# Tracing replacements in a minibinder against GemA

The target is the regulatory protein GemA.

Target sequence: MNLNTVINIAKGQIGMAEDDYRAMLERVTGKASLKLMTDRQKTAVLDEMKRMGFQKTGGKRAPAARRDVRYCHVLWGLLHKAGVANVAGAKGLNAFIRSRYGAAWGAVPIDIDRMTDAKQISTVIEALQAWCKRHNIPTELPREGDRK

Starting minibinder: SAEAEAAFVKIIERGESLLDAAKKGEVTDEDKDFSMRNRPTVLLAIEEGAYDPALMARAREVIKIMNQVLDN

This is the structural model for those sequences.
């Protein structure tokens, strides 16, 4: 992902008005547009945006090893993007699992990526799929590779 | 913040109001959606000790009620 793309994501995440964004670019680099910036200048812009509250958290989490666990993350992401789930990312998904199943399942890992019980993971998938269906969110995924 | 706490209290009060419906098996799809949507917020507040102990005790009971709603 190139630096222009990351900066545009950060602008959206912070919610900067266009005038404020351009003023920030000019303050940090002396330029009001990304087109004329070096990569070093773009990095300085990103560093400033991080100080303003941009978090690059989603880009650093490695994909889960298990396909069924990765699917849970996809479903949670769809629910959050639709405004249905109110806590984003693995933080929200893990809190959902602990709160829903922790008493019944006992030693549930804090992180779903460490779960290995396929029946437990399937139960989570079914719950998330039912929730998606209630909100008319498509849950079919393109077939990638095969069953593992 | 006072605004965040007020919003949280409304979630807890709504959750508490579902107990009778959950016991009678009379929960609606909206009740189930509420119980799915707000669950991470409630759990995270409990784990952080975000509010006074009395409110946190109510929050722990609401998680149980939400489970009863979803088990219907």
């Amino acid at each position: 992902m190139n630096l222009n793309t990351v900066i545009n994501i950060a602008k959206g995440q912070i919610g900067m008005a266009e005038d404020d964004y351009r003023a920030m670019l000019e303050r940090v680099t002396g330029k009001a547009s990304l087109k004329l910036m070096t990569d070093r200048q773009k990095t300085a812009v990103l560093d400033e945006m991080k100080r303003m509250g941009f978090q690059k958290t989603g880009g650093k989490r490695a994909p889960a090893a298990r396909r069924d666990v990765r699917y849970c993350h996809v479903l949670w992401g769809l629910l959050h993007k639709a405004g249905v789930a109110n806590v984003a990312g693995a933080k929200g998904l893990n809190a959902f699992i602990r709160s829903r199943y922790g008493a019944a399942w006992g030693a549930v890992p804090i992180d779903i990526d460490r779960m290995t019980d396929a029946k437990q993971i399937s139960t989570v998938i079914e719950a998330l799929q039912a929730w998606c269906k209630r909100h008319n969110i498509p849950t079919e995924l393109p077939r990638e590779g095969d069953r593992k | 913040s006072a605004e965040a706490e007020a919003a949280f209290v409304k979630i807890i009060e709504r959750g508490e109001s579902l107990l009778d419906a959950a016991k009678k098996g009379e929960v609606t799809d909206e009740d189930k959606d509420f119980s799915m949507r707000n669950r991470p917020t409630v759990l995270l507040a409990i784990e952080e000790g975000a509010y006074d102990p009395a409110l946190m005790a109510r929050a722990r009971e609401v998680i149980k009620i939400m489970n009863q709603v979803l088990d219907n």

All structures, and the effects of every sequence change, are inferred from computational predictions rather than measured.

## 1. D33L+R37Y+R39Y+P40V

These replacements lie in binder helix 2. Asp33 bonds to target Trp131, Arg134 and His135, Arg37 meets target Val84 and Asn86, and Arg39 and Pro40 both touch target Phe96. In silico, affinity falls far below that of the parent, meaning the best design so far, here the starting one. No reliable binding mode emerges, and no single replacement can be blamed.

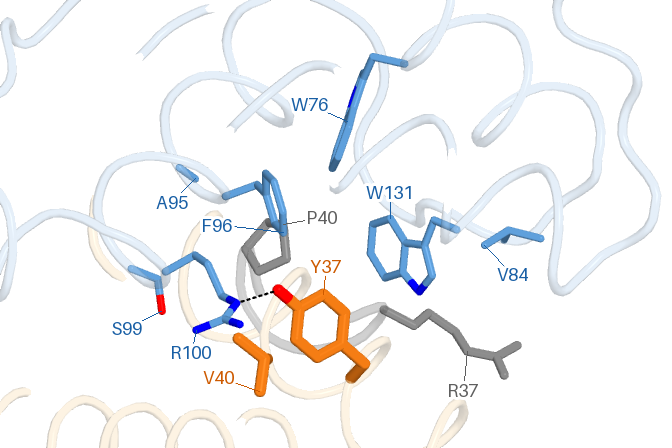
R37Y and P40V near target Trp76, Val84 and Phe96, with old side chains gray, new ones orange and target residues blue. Here and below, any dashes link polar atoms that lie close in one sampled model; the text counts only contacts that most of the models share.

## 2. L43Q

Binder Leu43, in helix 2, rests against target Ala95, Arg98 and Ser99. L43Q is predicted to raise affinity and is carried forward. Gln43 still touches target Ala95 and Ser99, and binder Ile63 now reaches that serine too. Glutamine may suit this partly polar patch better than leucine does.

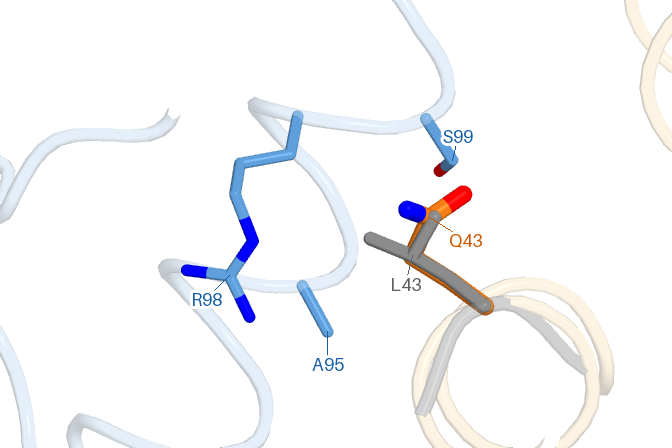
L43Q beside target Ala95, Arg98 and Ser99, with the old binder laid onto the new pose.

## 3. D33S+P40A+T41M+D71Y

Binder Asp33 hydrogen-bonds to target Trp131 and His135, Pro40 lies against target Trp76, Val87 and Phe96, and Thr41 grazes target Asn86. In helix 3, Asp71 pairs with target Arg100. The variant's predicted interface is much worse than the parent's. Its placement is uncertain, perhaps because polar and nonpolar contacts are disturbed together.

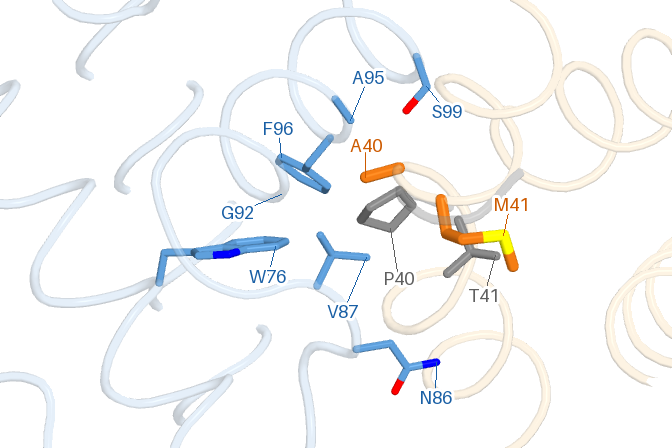
P40A and T41M laid onto the parent's pose, near target Trp76, Asn86, Val87 and Phe96.

## 4. I63P

Binder Ile63, in helix 3, leans on target Ser99. The I63P variant's computed affinity declines steeply relative to the parent. Pro63 only brushes the serine. Proline lacks the backbone hydrogen that helical bonding needs, so it probably distorts helix 3.

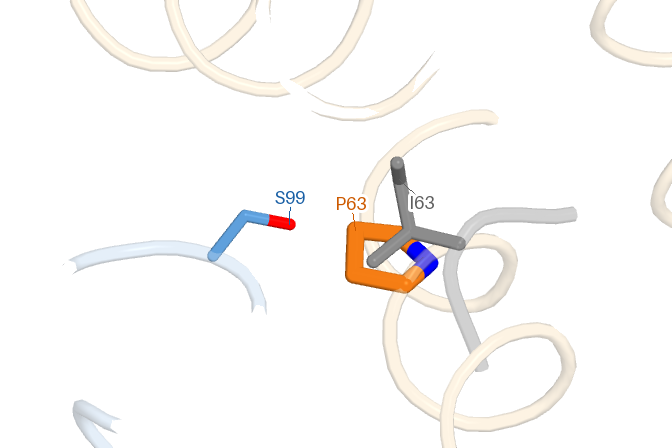
I63P next to target Ser99.

## 5. Q43T

Binder Gln43 touches target Ala95 and Ser99. In silico, Q43T should lower affinity greatly. Thr43 keeps both contacts and even adds a hydrogen bond to the serine, so contacts do not explain the loss. Threonine branches close to the backbone and may fit the helix poorly.

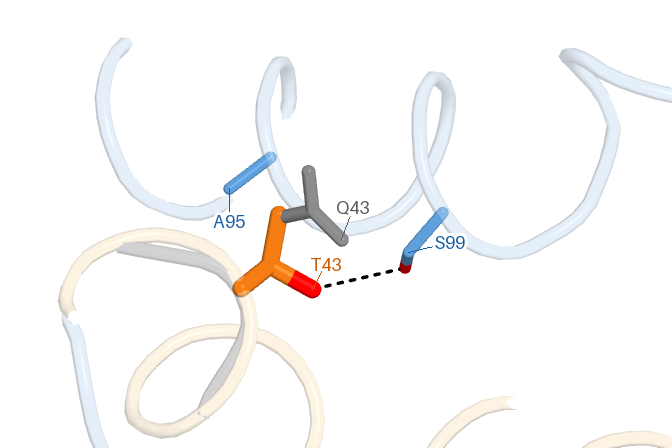
Q43T beside target Ala95 and Ser99, with the old binder laid onto the new pose.

## 6. R37L

Binder Arg37 lies along a target loop, hydrogen-bonding to the backbone of Gly83 and Val84 and contacting Asn86. The modelled interface for R37L is far poorer than the parent's. The binder cannot be placed with confidence, plausibly because leucine lacks arginine's reach and hydrogen-bond donors.

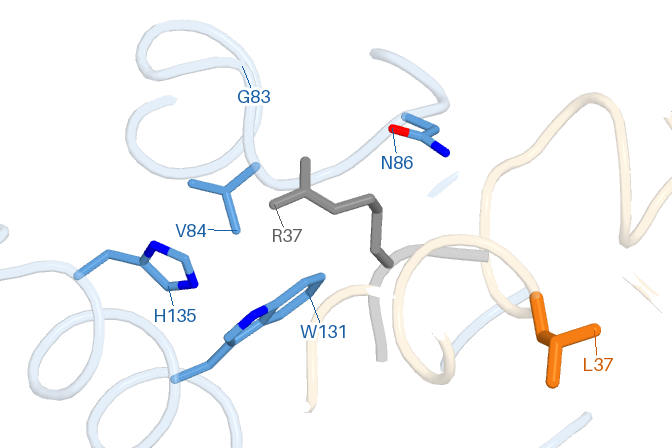
R37L laid onto the parent's pose, near target Gly83, Val84 and Asn86.

## 7. I63L

This step returns to binder Ile63, which contacts target Ser99. In silico, the I63L variant's affinity declines relative to the parent. Leu63 touches the same serine, leaving the cause unclear, though isoleucine's shape may fit its surroundings better.

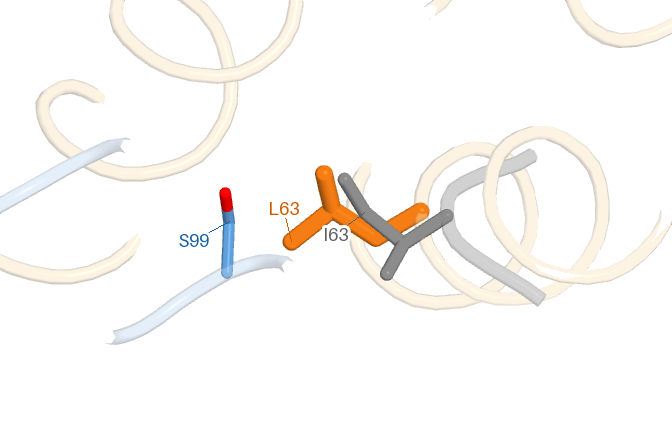
I63L next to target Ser99.

## 8. L44G

Binder Leu44, in helix 2, nestles among target Val87, Lys91 and Ala95. L44G is expected to weaken binding sharply. No dependable pose results. Glycine removes the side chain and adds backbone freedom, probably costing both hydrophobic contact and helix stability.

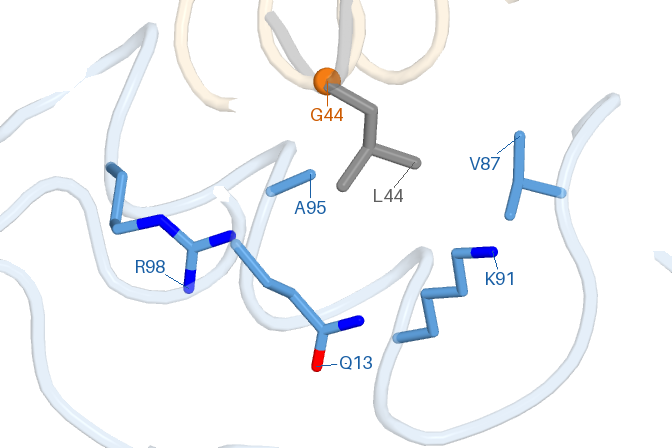
L44G laid onto the parent's pose, near target Val87, Lys91 and Ala95.

## 9. M36L

Binder Met36, in helix 2, presses against target Phe96 and Trp131. The predicted interface for M36L is much worse than the parent's. Leu36 retains only the tryptophan, and binder Asp33 loses its hydrogen bond to that residue. Methionine's longer, flexible chain may span the two rings better.

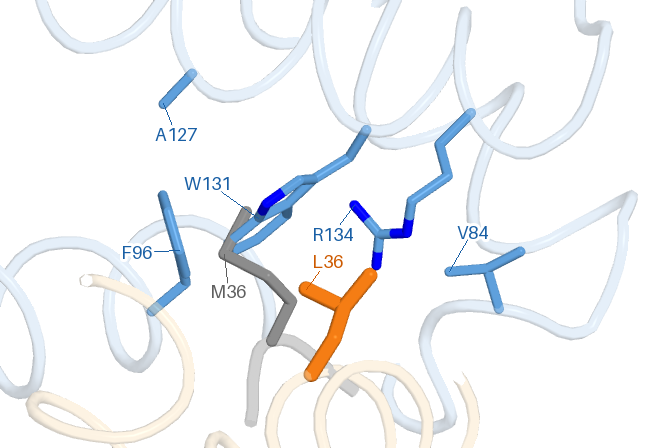
M36L near target Phe96, Trp131 and Arg134.

## 10. E47M+I63V+N67D+L70M

Binder Glu47, in helix 2, forms a salt bridge with target Arg98. In helix 3, Ile63 and Asn67 contact target Ser99, and Leu70 touches target Arg100. Computed affinity drops far below the parent's. The pose is unresolved. Removing the charge at position 47 may contribute, but this step does not isolate it.

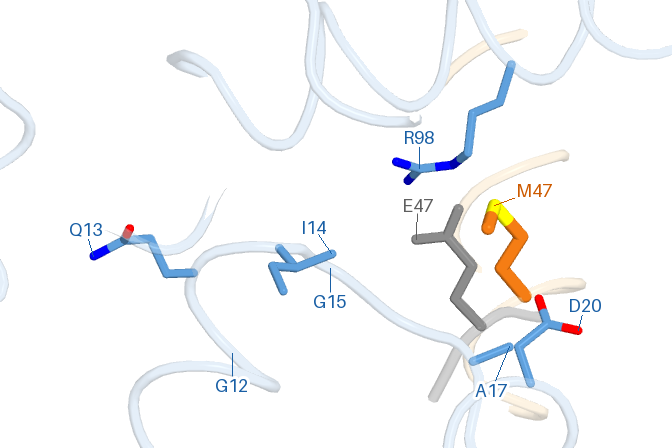
E47M with target Gln13, Ile14 and Arg98.

## 11. D29L+Q43F+E47D+E48L

Along binder helix 2, Asp29 grazes target Arg134, Gln43 meets target Ala95 and Ser99, Glu47 pairs with target Arg98, and Glu48 has no lasting partner. In silico, the combination should lower affinity greatly. No trustworthy pose is found. Removing two acids and shortening another may suit this arginine-rich surface poorly, or the bulky phenylalanine may interfere.

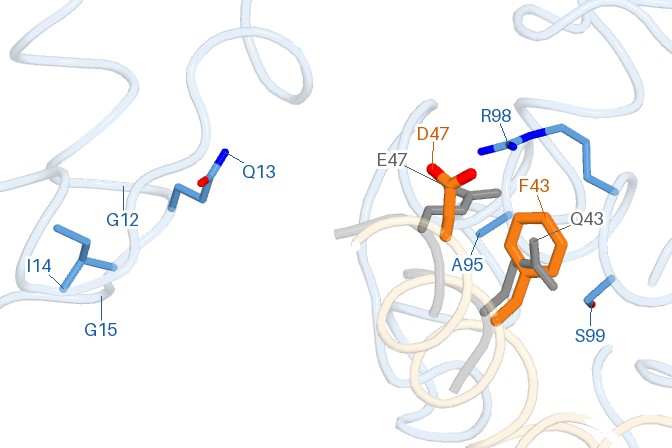
Q43F and E47D with target Ala95, Arg98 and Ser99.

## 12. A4E+V9T+D20E+M66Q

Binder Ala4, Val9 and Asp20 in helix 1, and Met66 in helix 3, make no sustained target contact. The variant's predicted interface is better than the parent's, and all four replacements are carried forward.

The new residues also stay off the target. Elsewhere, binder Asp29, Lys32 and Asp33 gain contacts with target Arg134, while Asp33 loses its hydrogen bond to target Trp131 and Arg37 loses those to target Gly83 and Val84. The benefit seems indirect, perhaps a shift in how the helices sit, and cannot be assigned to one replacement.

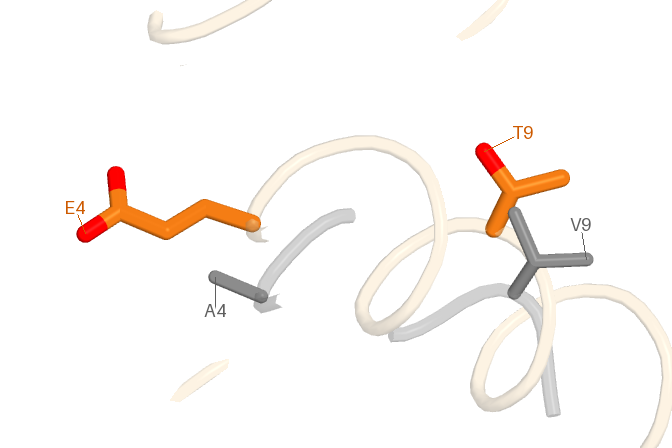
A4E and V9T, with no target residue close enough to be drawn.

## 13. M36Q

Binder Met36 now touches target Trp76, Phe96 and Trp131. In silico, the M36Q variant's affinity declines sharply relative to the parent. Gln36 loses target Trp76 and hydrogen-bonds to target Arg134, while binder Asp29 and Lys32 lose contacts with that arginine. A polar amide probably suits this aromatic cluster poorly.

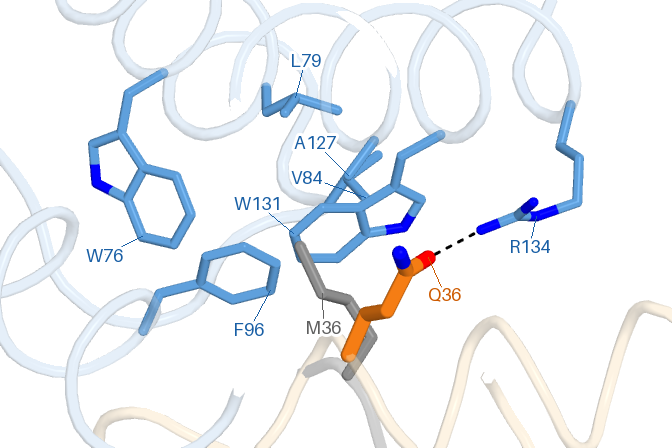
M36Q among target Trp76, Phe96, Trp131 and Arg134.

## 14. R39L

Binder Arg39, in helix 2, lies against target Phe96 and hydrogen-bonds to target Ser99. R39L is predicted to raise affinity and joins the parent. Leu39 gives up the hydrogen bonds but touches target Phe96, Ser99 and Arg100. Binder Asn67 gains a backbone hydrogen bond to target Arg100, and binder Arg37 settles against target Asn86, while binder Ile63 leaves the serine. Leucine may help by covering the ring without bringing positive charge near target Arg100.

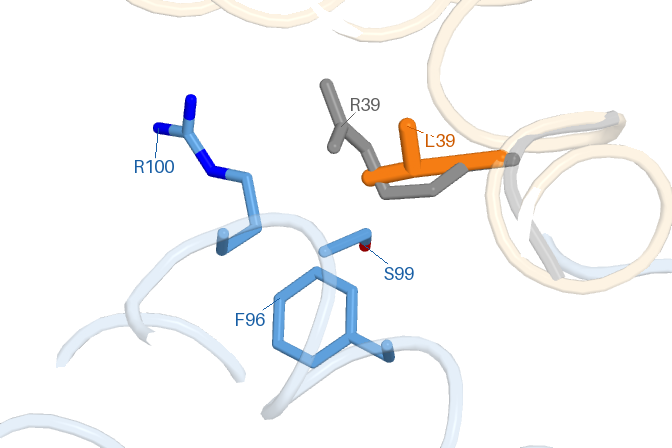
R39L beside target Phe96, Ser99 and Arg100.

## 15. L44K

Binder Leu44 sits against target Val87, Lys91 and Ala95. The modelled interface for L44K is worse than the parent's. Lys44 keeps the same neighbours, but its charge is probably unwelcome on a largely nonpolar patch beside another lysine.

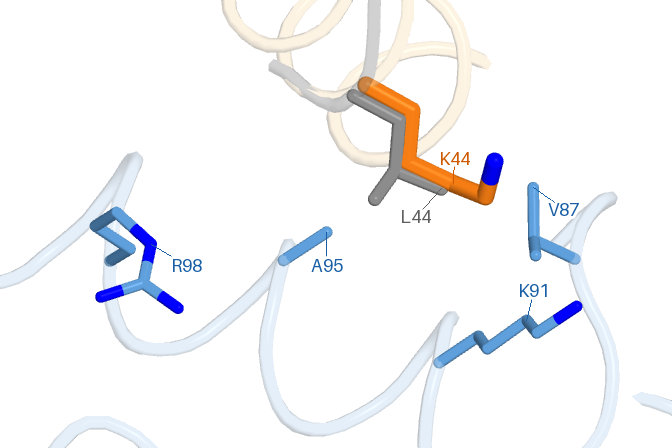
L44K near target Val87, Lys91, Ala95 and Arg98.

## 16. E48W

Binder Glu48, in helix 2, only skims target Lys91. The E48W variant's computed affinity falls below the parent's. Trp48 finds no stable partner. Binder Arg37 and Pro40 gain contacts, but Asp29 loses its salt bridge to target Arg134 and Met36 loses target Trp76. The glutamate may offer a loose charge attraction that tryptophan cannot.

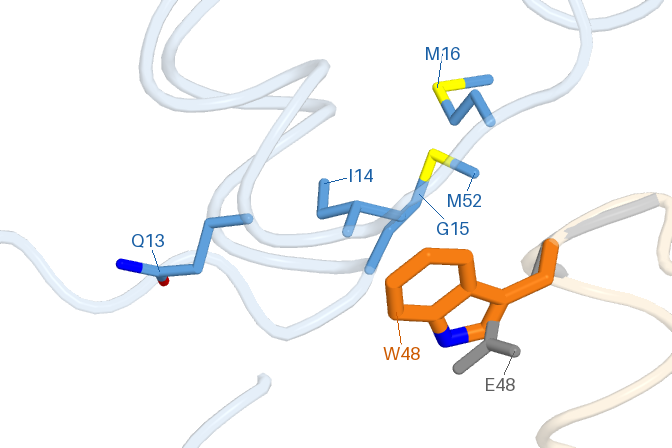
E48W near target Gln13, Ile14 and Met16, with the old binder laid onto the new pose.

## 17. D33H+L39S+L44P+N67D

Binder Asp33 bonds to target Arg134 and His135, Leu39 covers target Phe96, Leu44 meets target Val87, and Asn67 hydrogen-bonds to target Ser99 and Arg100. In silico, these replacements should lower affinity greatly. No convincing pose remains. Proline may disrupt helix 2, although any of the four could contribute.

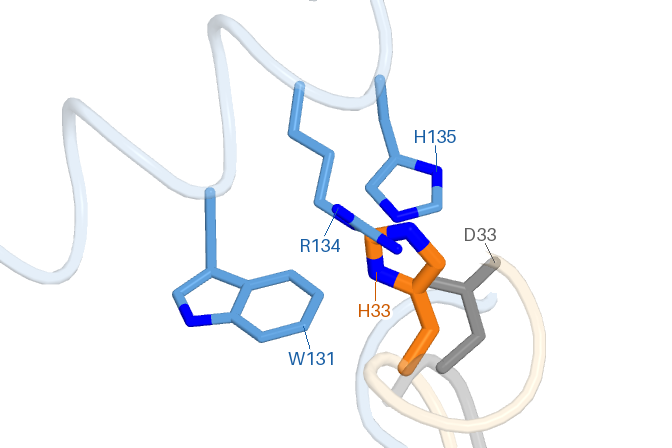
D33H laid onto the parent's pose, near target Trp131, Arg134 and His135.

## The best design and what GemA wants

The best design carries A4E+V9T+D20E+R39L+L43Q+M66Q. Its interface is confidently modelled, and its predicted binding is far better than the starting design's.

Final sequence: SAEEEAAFTKIIERGESLLEAAKKGEVTDEDKDFSMRNLPTVQLAIEEGAYDPALMARAREVIKIQNQVLDN

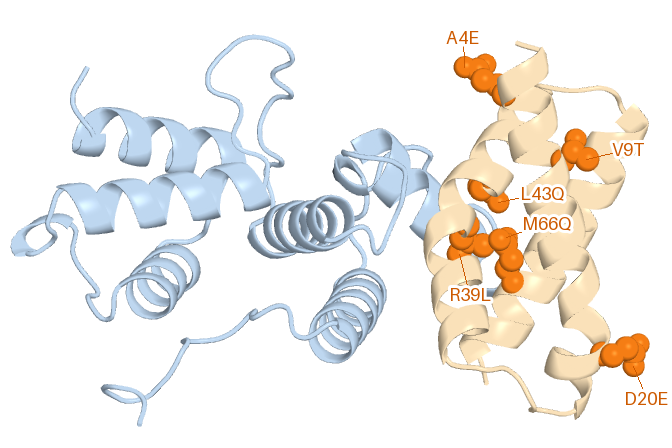
The whole final complex, with the target pale blue, the binder pale orange and side chains that differ from the start as orange spheres.

The predictions favor a binder whose helix 2 presents a nonpolar centre. Met36, Leu39 and Pro40 together cover target Trp76, Phe96 and Trp131, while Leu44 meets target Val87, Lys91 and Ala95. Alongside them, glutamine is preferred to leucine or threonine at binder position 43, and arginine to leucine at 37, facing the target loop.

Around this centre, the favored design pairs acids with arginines: binder Asp29 and Asp33 with target Arg134, Glu47 with target Arg98, and Asp71 with target Arg100, which binder Asn67 and Leu70 also contact. These positions, like Pro40, change only in groups, so their individual importance is less certain.

The predictions disfavor positive charge at binder positions 39 and 44, leucine or glutamine at 36, glycine at 44, tryptophan at 48, and proline or leucine at 63. They also suggest that side-chain fit can matter more than an extra hydrogen bond, and that residues away from the interface deserve attention.